Designing a minibinder against ribosome-binding factor A

The site on ribosome-binding factor A from Flavobacteriia posed a problem of mixed chemistry. Hydrophobic side chains on its strands, a neighbouring helix and the C-terminal tail lay among acidic and polar ones, so a binder had to cover greasy surface without leaving charged groups stranded. The starting design was a helical minibinder of 78 residues. All structures and binding outcomes here were computed from predicted interfaces, and none was measured.

Target sequence: MDSNRQQKVGKLFQEELAEAFRKWASELFPGNLVSVTEVKVTPDLSIAKVFISIFPNDKKDEILQEINTQAPYFRGILSKGAAKNMRLTPELIFRLDPTLDEMDKIDRALSGKGNNPIL

Starting binder: SEEDERKRRERRRKIRILLAGIAILPRKEQREHLDRLIFIIDGGFSLDEALRRLDELIEDFRKYISEADFREAERLAN

Modelled complex:
Amino acid sequence: MDSNRQQKVGKLFQEELAEAFRKWASELFPGNLVSVTEVKVTPDLSIAKVFISIFPNDKKDEILQEINTQAPYFRGILSKGAAKNMRLTPELIFRLDPTLDEMDKIDRALSGKGNNPIL
Amino acid sequence: SEEDERKRRERRRKIRILLAGIAILPRKEQREHLDRLIFIIDGGFSLDEALRRLDELIEDFRKYISEADFREAERLAN
Repeated sequence: MDSNRQQKVGKLFQEELAEAFRKWASELFPGNLVSVTEVKVTPDLSIAKVFISIFPNDKKDEILQEINTQAPYFRGILSKGAAKNMRLTPELIFRLDPTLDEMDKIDRALSGKGNNPIL
Repeated sequence: SEEDERKRRERRRKIRILLAGIAILPRKEQREHLDRLIFIIDGGFSLDEALRRLDELIEDFRKYISEADFREAERLAN
């Protein structure tokens, strides 16, 4: 149950980080689209949980590991942008978007691995 | 038949375009469009009707992503 301030900060972070991740991934992982679907901040705004979407998800663990290595880079983008007027830029925690599993099932069915008759 | 096989390939491509585009949408829009995609896939529609519904869904979802992101979704679907 997020306050109005938490929701506004989360939306601004989501928009800024989604653009940052797409640009970042276009150079390092050109076979994948990488974006941010949601950002949830804690009530004291000290931590931002960032939900990452990856398609196709064939390298999801590798990409997530590299994102974690680059956390200071992404935090720096926020500190210069959406978080510039905050006392402290939140620490970032990255999670895979839970919808990825559902989309992966559909994508695998397209390659003939499922029994869906329309595929 | 060859025509049916061509249409099935076209359907798979359109589904993959939607998967790629839906993957990068914000959570609220992502859920809405994915539910519509699943309905088309599981709905028992004829091949022609499924293709028509997929085209409508693609046109609707383009309102939520940039042209650059849509072109990338098309590239990844091939």

The binder's first helix lay against target F55, M103, I106 and L110, its second reached T37, E38, T99 and E102, and its fourth met R22 and L33. Each mutant was made from the best design so far and compared with it.

Mutant 1. With L25→Q and L34→M, computed binding stayed about level, and neither change was kept. Binder position 25, in the loop after the first helix, only grazed target T37 with either side chain. On the second helix, methionine lay against target E102 and M103 as leucine had, a conservative exchange of one hydrophobic side chain for another.

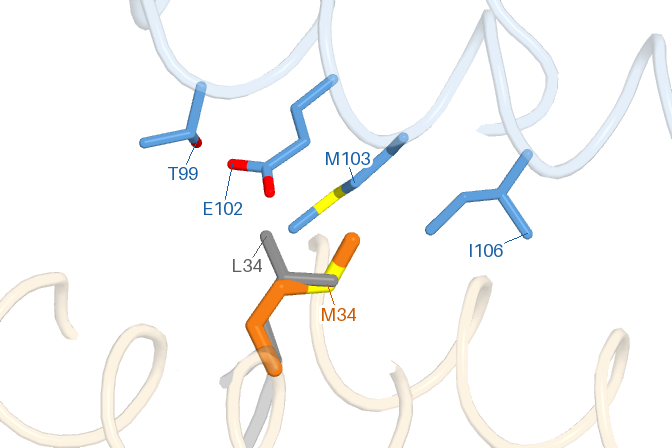
L34→M beside target T99, E102, M103 and I106, with the old side chain gray, the new one orange and target residues blue. The close-ups each come from a single predicted structure, whose polar contacts are dashed; a bond that most other predictions lack is treated as absent in the text.

Mutant 2. R11→Q with L34→Q ranked far worse. Binder Q11, on the first helix, picked up target I118, but Q34 kept only M103, and binder R31 lost its salt bridge to target E102. A polar amide may have been a poor cover for the methionine, although the two changes could not be separated.

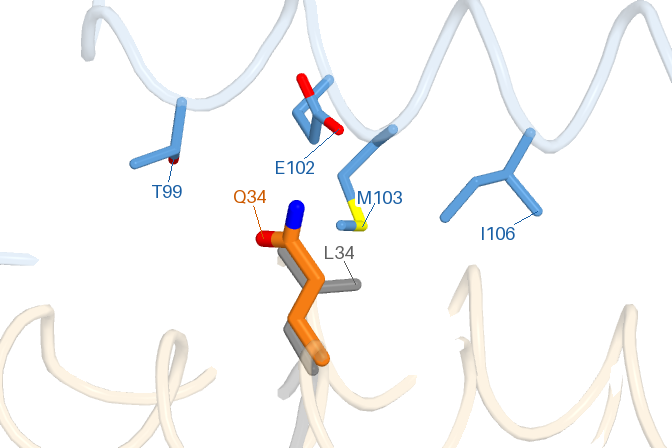
L34→Q with target T99, E102, M103 and I106.

Mutant 3. The pair A20→I and I24→L, both on the first helix, made predicted binding much weaker. Binder I20 still touched target F55, while L24 kept L33 and traded its packing on S35 for a backbone hydrogen bond. Binder R16, P26 and Q30 lost contacts with target F55, Q14 and T99, respectively. Both changes were hydrophobic, so altered shape may have shifted the helix on the sheet.

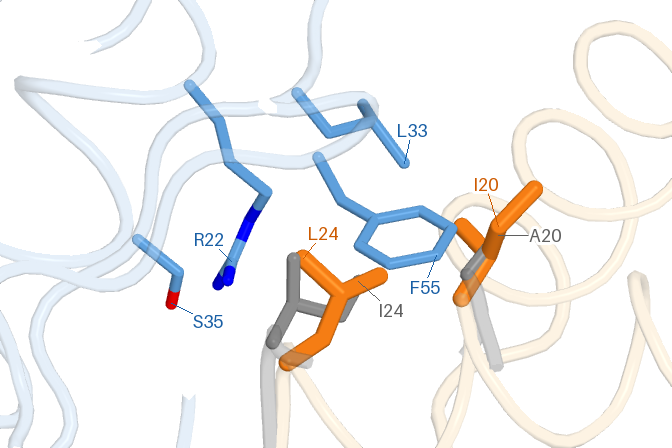
I24→L and A20→I with target R22, L33, S35 and F55.

Mutant 4. R16→W was expected to hurt binding. On the first helix, tryptophan retained target F55 and L110 and added P56, but offered D107 only a hydrogen bond where arginine had formed a salt bridge. Binder A23 and L34 also came away from target M103. The extra ring surface apparently did not repay the lost charge and disturbed packing.

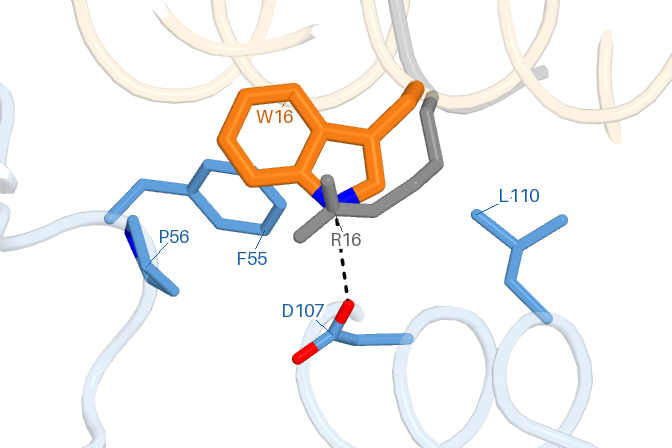
R16→W with target F55, P56, D107 and L110.

Mutant 5. R27→N left the ranking essentially unchanged and was not kept. At the start of the binder's second helix, asparagine gave up the salt bridges to target E38 and D97 and the packing on P98, but hydrogen-bonded to E38. The backbone-to-backbone bond with target T37 survived. That suggested the salt bridges were dispensable, perhaps because water competed well for those charges.

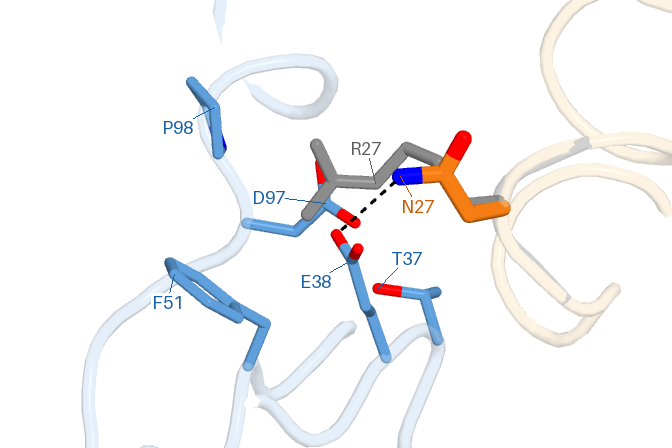
R27→N with target T37, E38, F51, D97 and P98.

Mutant 6. I41→Q was computed to be roughly neutral, so isoleucine stayed. Both side chains, late in the binder's second helix, rested on I118 in the target's tail. This contact seemed peripheral enough to accept a polar residue.

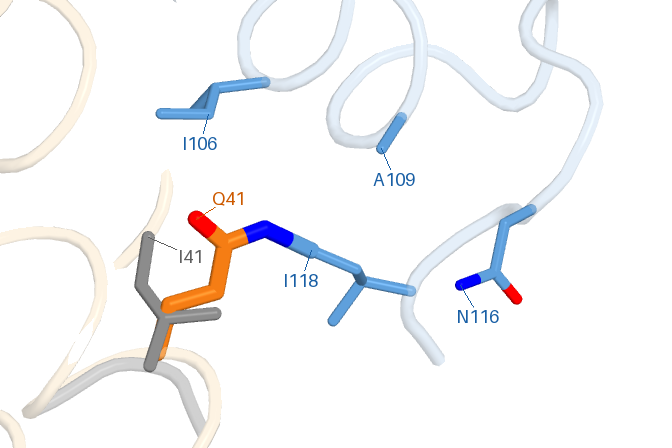
I41→Q with target I106, A109, N116 and I118.

Mutant 7. After R27→K and R31→S, computed binding went down. Binder K27 kept the backbone bond to target T37 but made no salt bridges, and S31, a turn along the helix, no longer reached target E102. Since asparagine had been tolerated at 27, suspicion fell on the loss of binder R31, though that change was never tested alone.

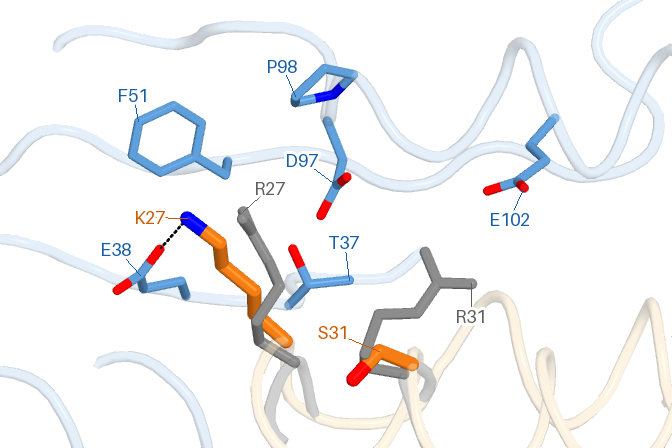
R27→K and R31→S with target T37, E38, F51, D97, P98 and E102.

Mutant 8. Combining L34→K with E72→L was computed to be unfavorable. Binder K34 formed a salt bridge with target E102 and still touched M103, while L72, on the fourth helix, lay on target L33 as glutamate had. Binder A23, however, lost its packing on target F55 and M103. A charge beside that hydrophobic patch may have cost more than the new bridge returned, but position 72 could also have contributed.

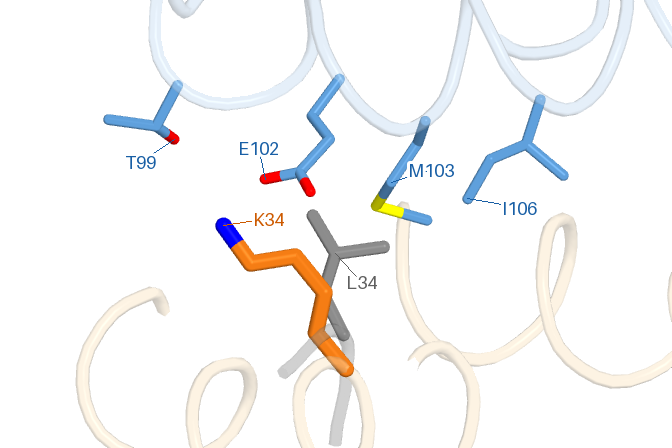
L34→K with target T99, E102, M103 and I106.

Mutant 9. The loop change L25→H ranked worse. Histidine, like leucine and glutamine before it, hardly reached target T37, so its own contacts did not explain the result. Binder P26 and L76 lost target Q14 and G31, respectively, hinting at an indirect effect on how the binder sat.

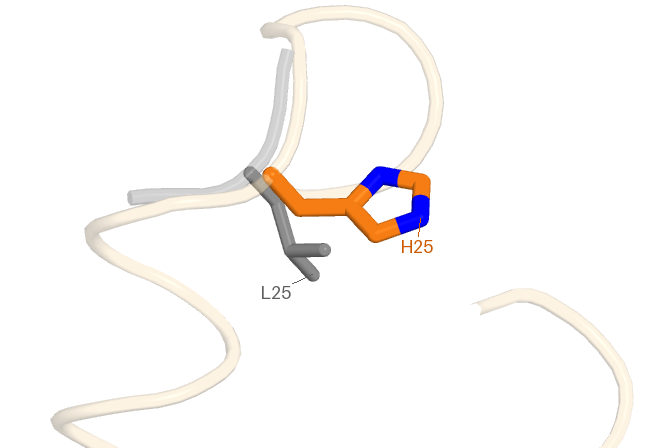
L25→H, with no target residue near enough to be drawn.

Mutant 10. With Q30→M, predicted binding became much stronger, and this became the best design so far. Glutamine on the binder's second helix had hydrogen-bonded to target T99, whereas methionine packed against both T37 and T99. Threonine carries a methyl group as well as a hydroxyl, and a flexible nonpolar chain probably filled the space between these two better than an amide, which is costly to strip of water.

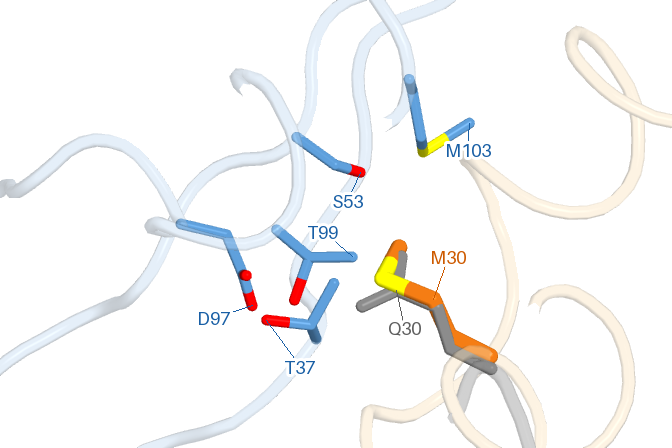
Q30→M with target T37, S53, D97, T99 and M103.

Mutant 11. L19→R sent computed binding sharply down. Leucine on the binder's first helix had sat among target F55, M103, I106 and D107. Arginine kept the hydrophobic neighbours and formed a salt bridge with D107, but binder R16 lost its own bridge to that aspartate. The likely cost was forcing a long, charged side chain into a greasy space that fitted leucine.

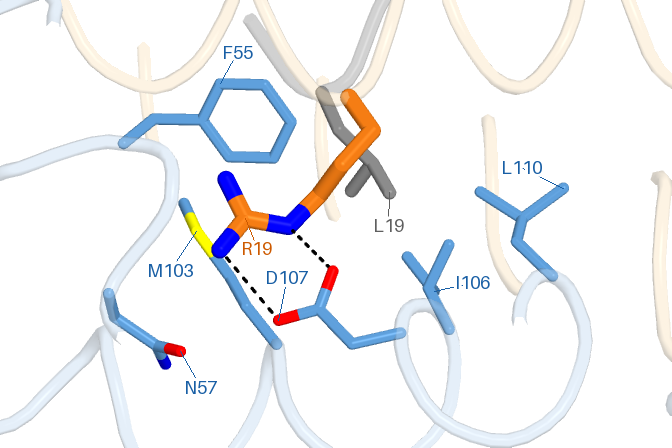
L19→R with target F55, N57, M103, I106, D107 and L110.

Mutant 12. R11→I together with A20→F ranked better, and both were carried forward. Alanine had touched only target F55, while binder F20 spread across L33, F55 and P56. Binder position 11 moved from target L119 to I118, and binder R8 gained packing on I118 and a hydrogen bond to the backbone of target P117. Either nonpolar addition could have helped. Set beside the mutant carrying I20, the result hinted that a flat ring suited this surface better than a branched chain.

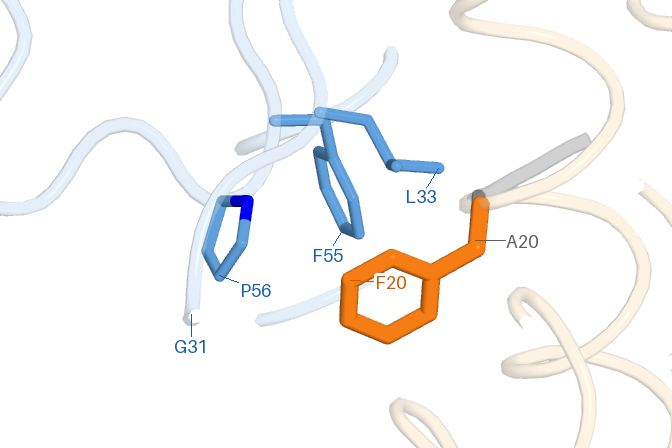
A20→F with target G31, L33, F55 and P56.

Mutant 13. I22→L and A73→F were computed to be favorable, giving a new best design so far. Binder L22, on the first helix, lay on target M103 as isoleucine had, and binder M30 now reached that methionine too. On the fourth helix, F73 packed on target L33 where alanine had made no steady contact, while binder L76 withdrew from it. Better cover of either hydrophobic residue could account for the gain.

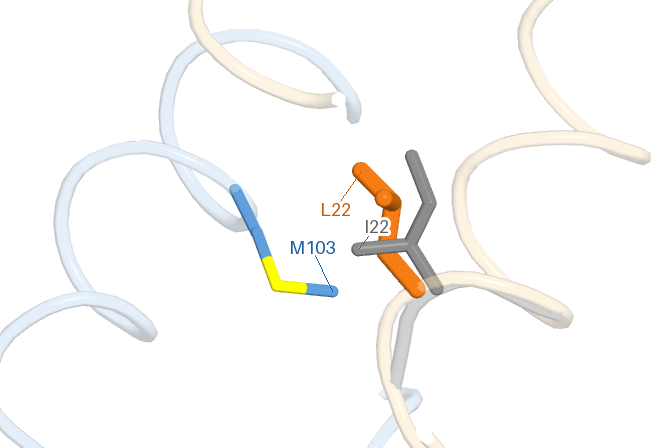
I22→L with target M103.

Mutant 14. E67→D made no appreciable difference to predicted binding and was dropped. Neither acid, on the binder's fourth helix, made lasting contact with the target, and the charge was conserved.

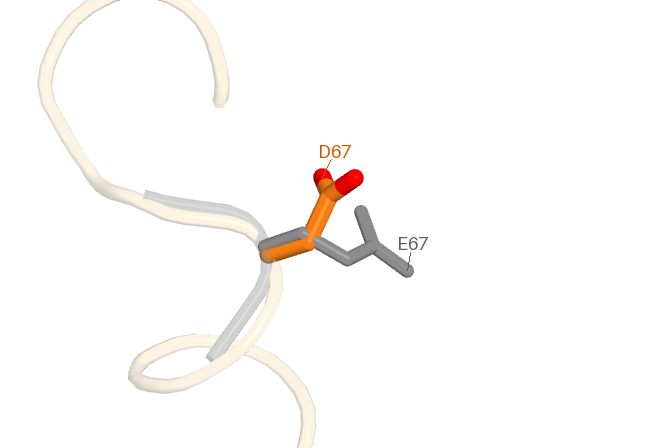
E67→D, with no target residue within drawing range.

Mutant 15. A23→S with I38→K ranked about the same, and neither was adopted. Binder S23, on the first helix, preserved the backbone hydrogen bond to target S53 and touched F55. On the second helix, binder K38 formed a salt bridge with target E102, which isoleucine had only brushed. These added contacts brought no net gain.

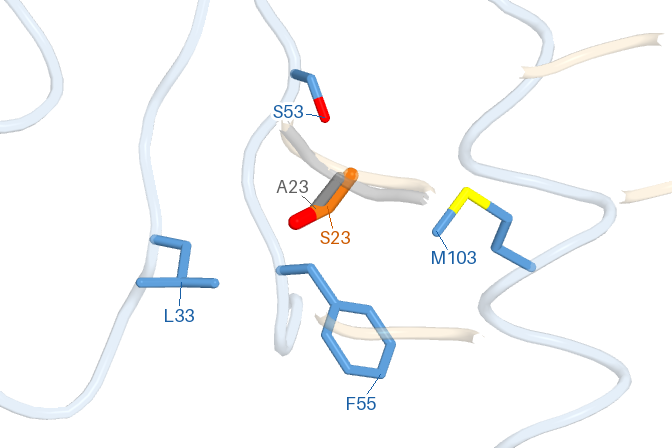
A23→S with target L33, S53, F55 and M103.

Mutant 16. L19→Y was expected to hurt binding badly. No reliable bound arrangement emerged, so there were no new contacts to interpret. Arginine had also fared poorly here, suggesting that the space among target F55, M103 and I106 had little tolerance for side chains larger and more polar than leucine.

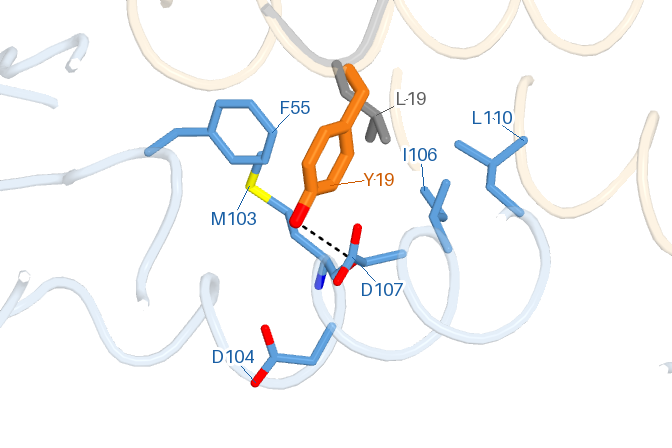
L19→Y with target F55, M103, D104, I106, D107 and L110.

Mutant 17. For R8→V plus I24→A, computed binding held steady, and the best design so far stood. Binder V8, early in the first helix, still lay on target I118 and L119 but lost the hydrogen bond to the P117 backbone. Binder A24 kept target L33 and let go of R22. Neither long side chain appeared essential, although a new hydrogen bond from binder R12 to the backbone of target L110 may have compensated.

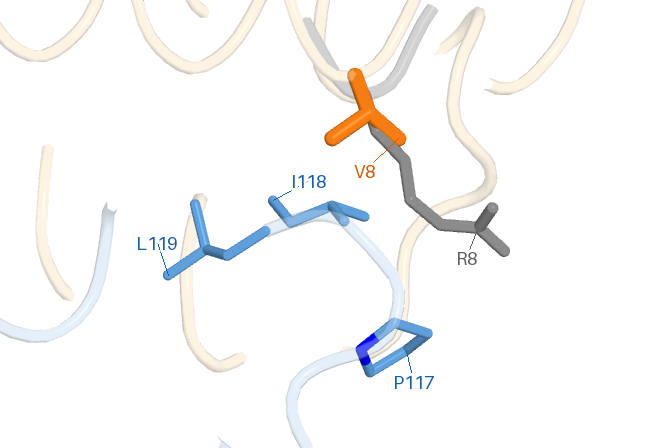
R8→V with target P117, I118 and L119.

Mutant 18. Predicted binding was weaker with A23→S and L34→M. Binder S23 again bonded to target S53 and touched F55, but M34 lost target E102, and binder L22 came off M103. Each change had appeared earlier in a neutral pair. Their combination, or the changes adopted since M34 was first tried, may have left less room for adjustment around the target methionine.

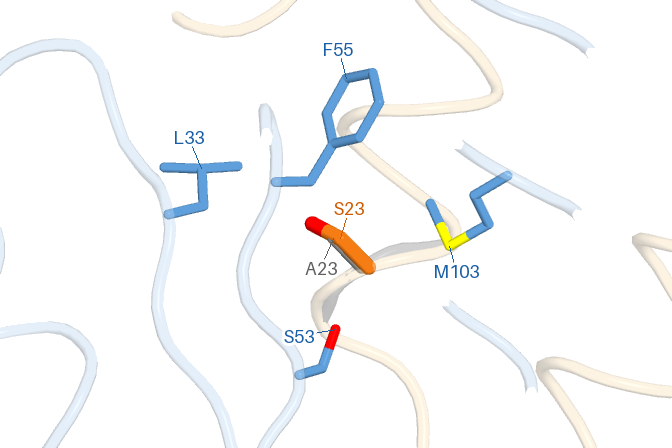
A23→S with target L33, S53, F55 and M103.

Mutant 19. I40→D with F45→W ranked far worse, and the complex could not be modelled with confidence. Binder I40, on the second helix, and F45, in the following loop, had scarcely met target I118, so direct contacts explained little. An acid and a bulkier ring at these formerly hydrophobic positions may have upset the binder's own packing.

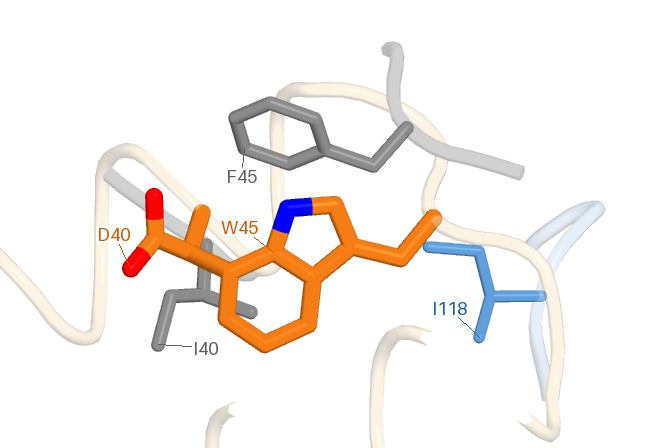
F45→W and I40→D with target I118.

The best design overall was mutant 13, which carried R11→I, A20→F, I22→L, Q30→M and A73→F. It ranked far better than the start and had a confidently predicted interface.

Final binder: SEEDERKRREIRRKIRILLFGLAILPRKEMREHLDRLIFIIDGGFSLDEALRRLDELIEDFRKYISEADFREFERLAN

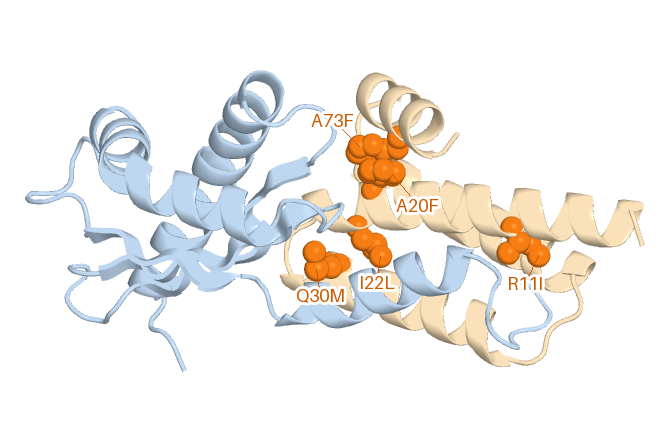
The whole final complex, with the target pale blue, the binder pale orange and the side chains that differ from the start as orange spheres.

Overall, the predictions favored well-fitted nonpolar cover of this target. The clearest cases were binder leucine 19 among target F55, M103 and I106, and binder methionine 30 against target T37, T99 and M103. Leucine at binder positions 22 and 34 flanked the same target methionine. Phenylalanines at binder 20 and 73 covered target L33, and isoleucine at 11 met target I118, though these were favored only as members of pairs.

Around that core, the predictions supported keeping the backbone hydrogen bonds from binder 23 and 27 to target S53 and T37, and probably binder R31 opposite target E102. They preferred arginine to tryptophan at binder 16, even though its salt bridge was absent from the final model. They argued against large or charged residues at binder 19, histidine at 25 and, less directly, polar residues at 34 or disturbing the hydrophobic pair at 40 and 45. No mutant that added a salt bridge at a changed position ranked better, whereas every computed gain came with added hydrophobic contact.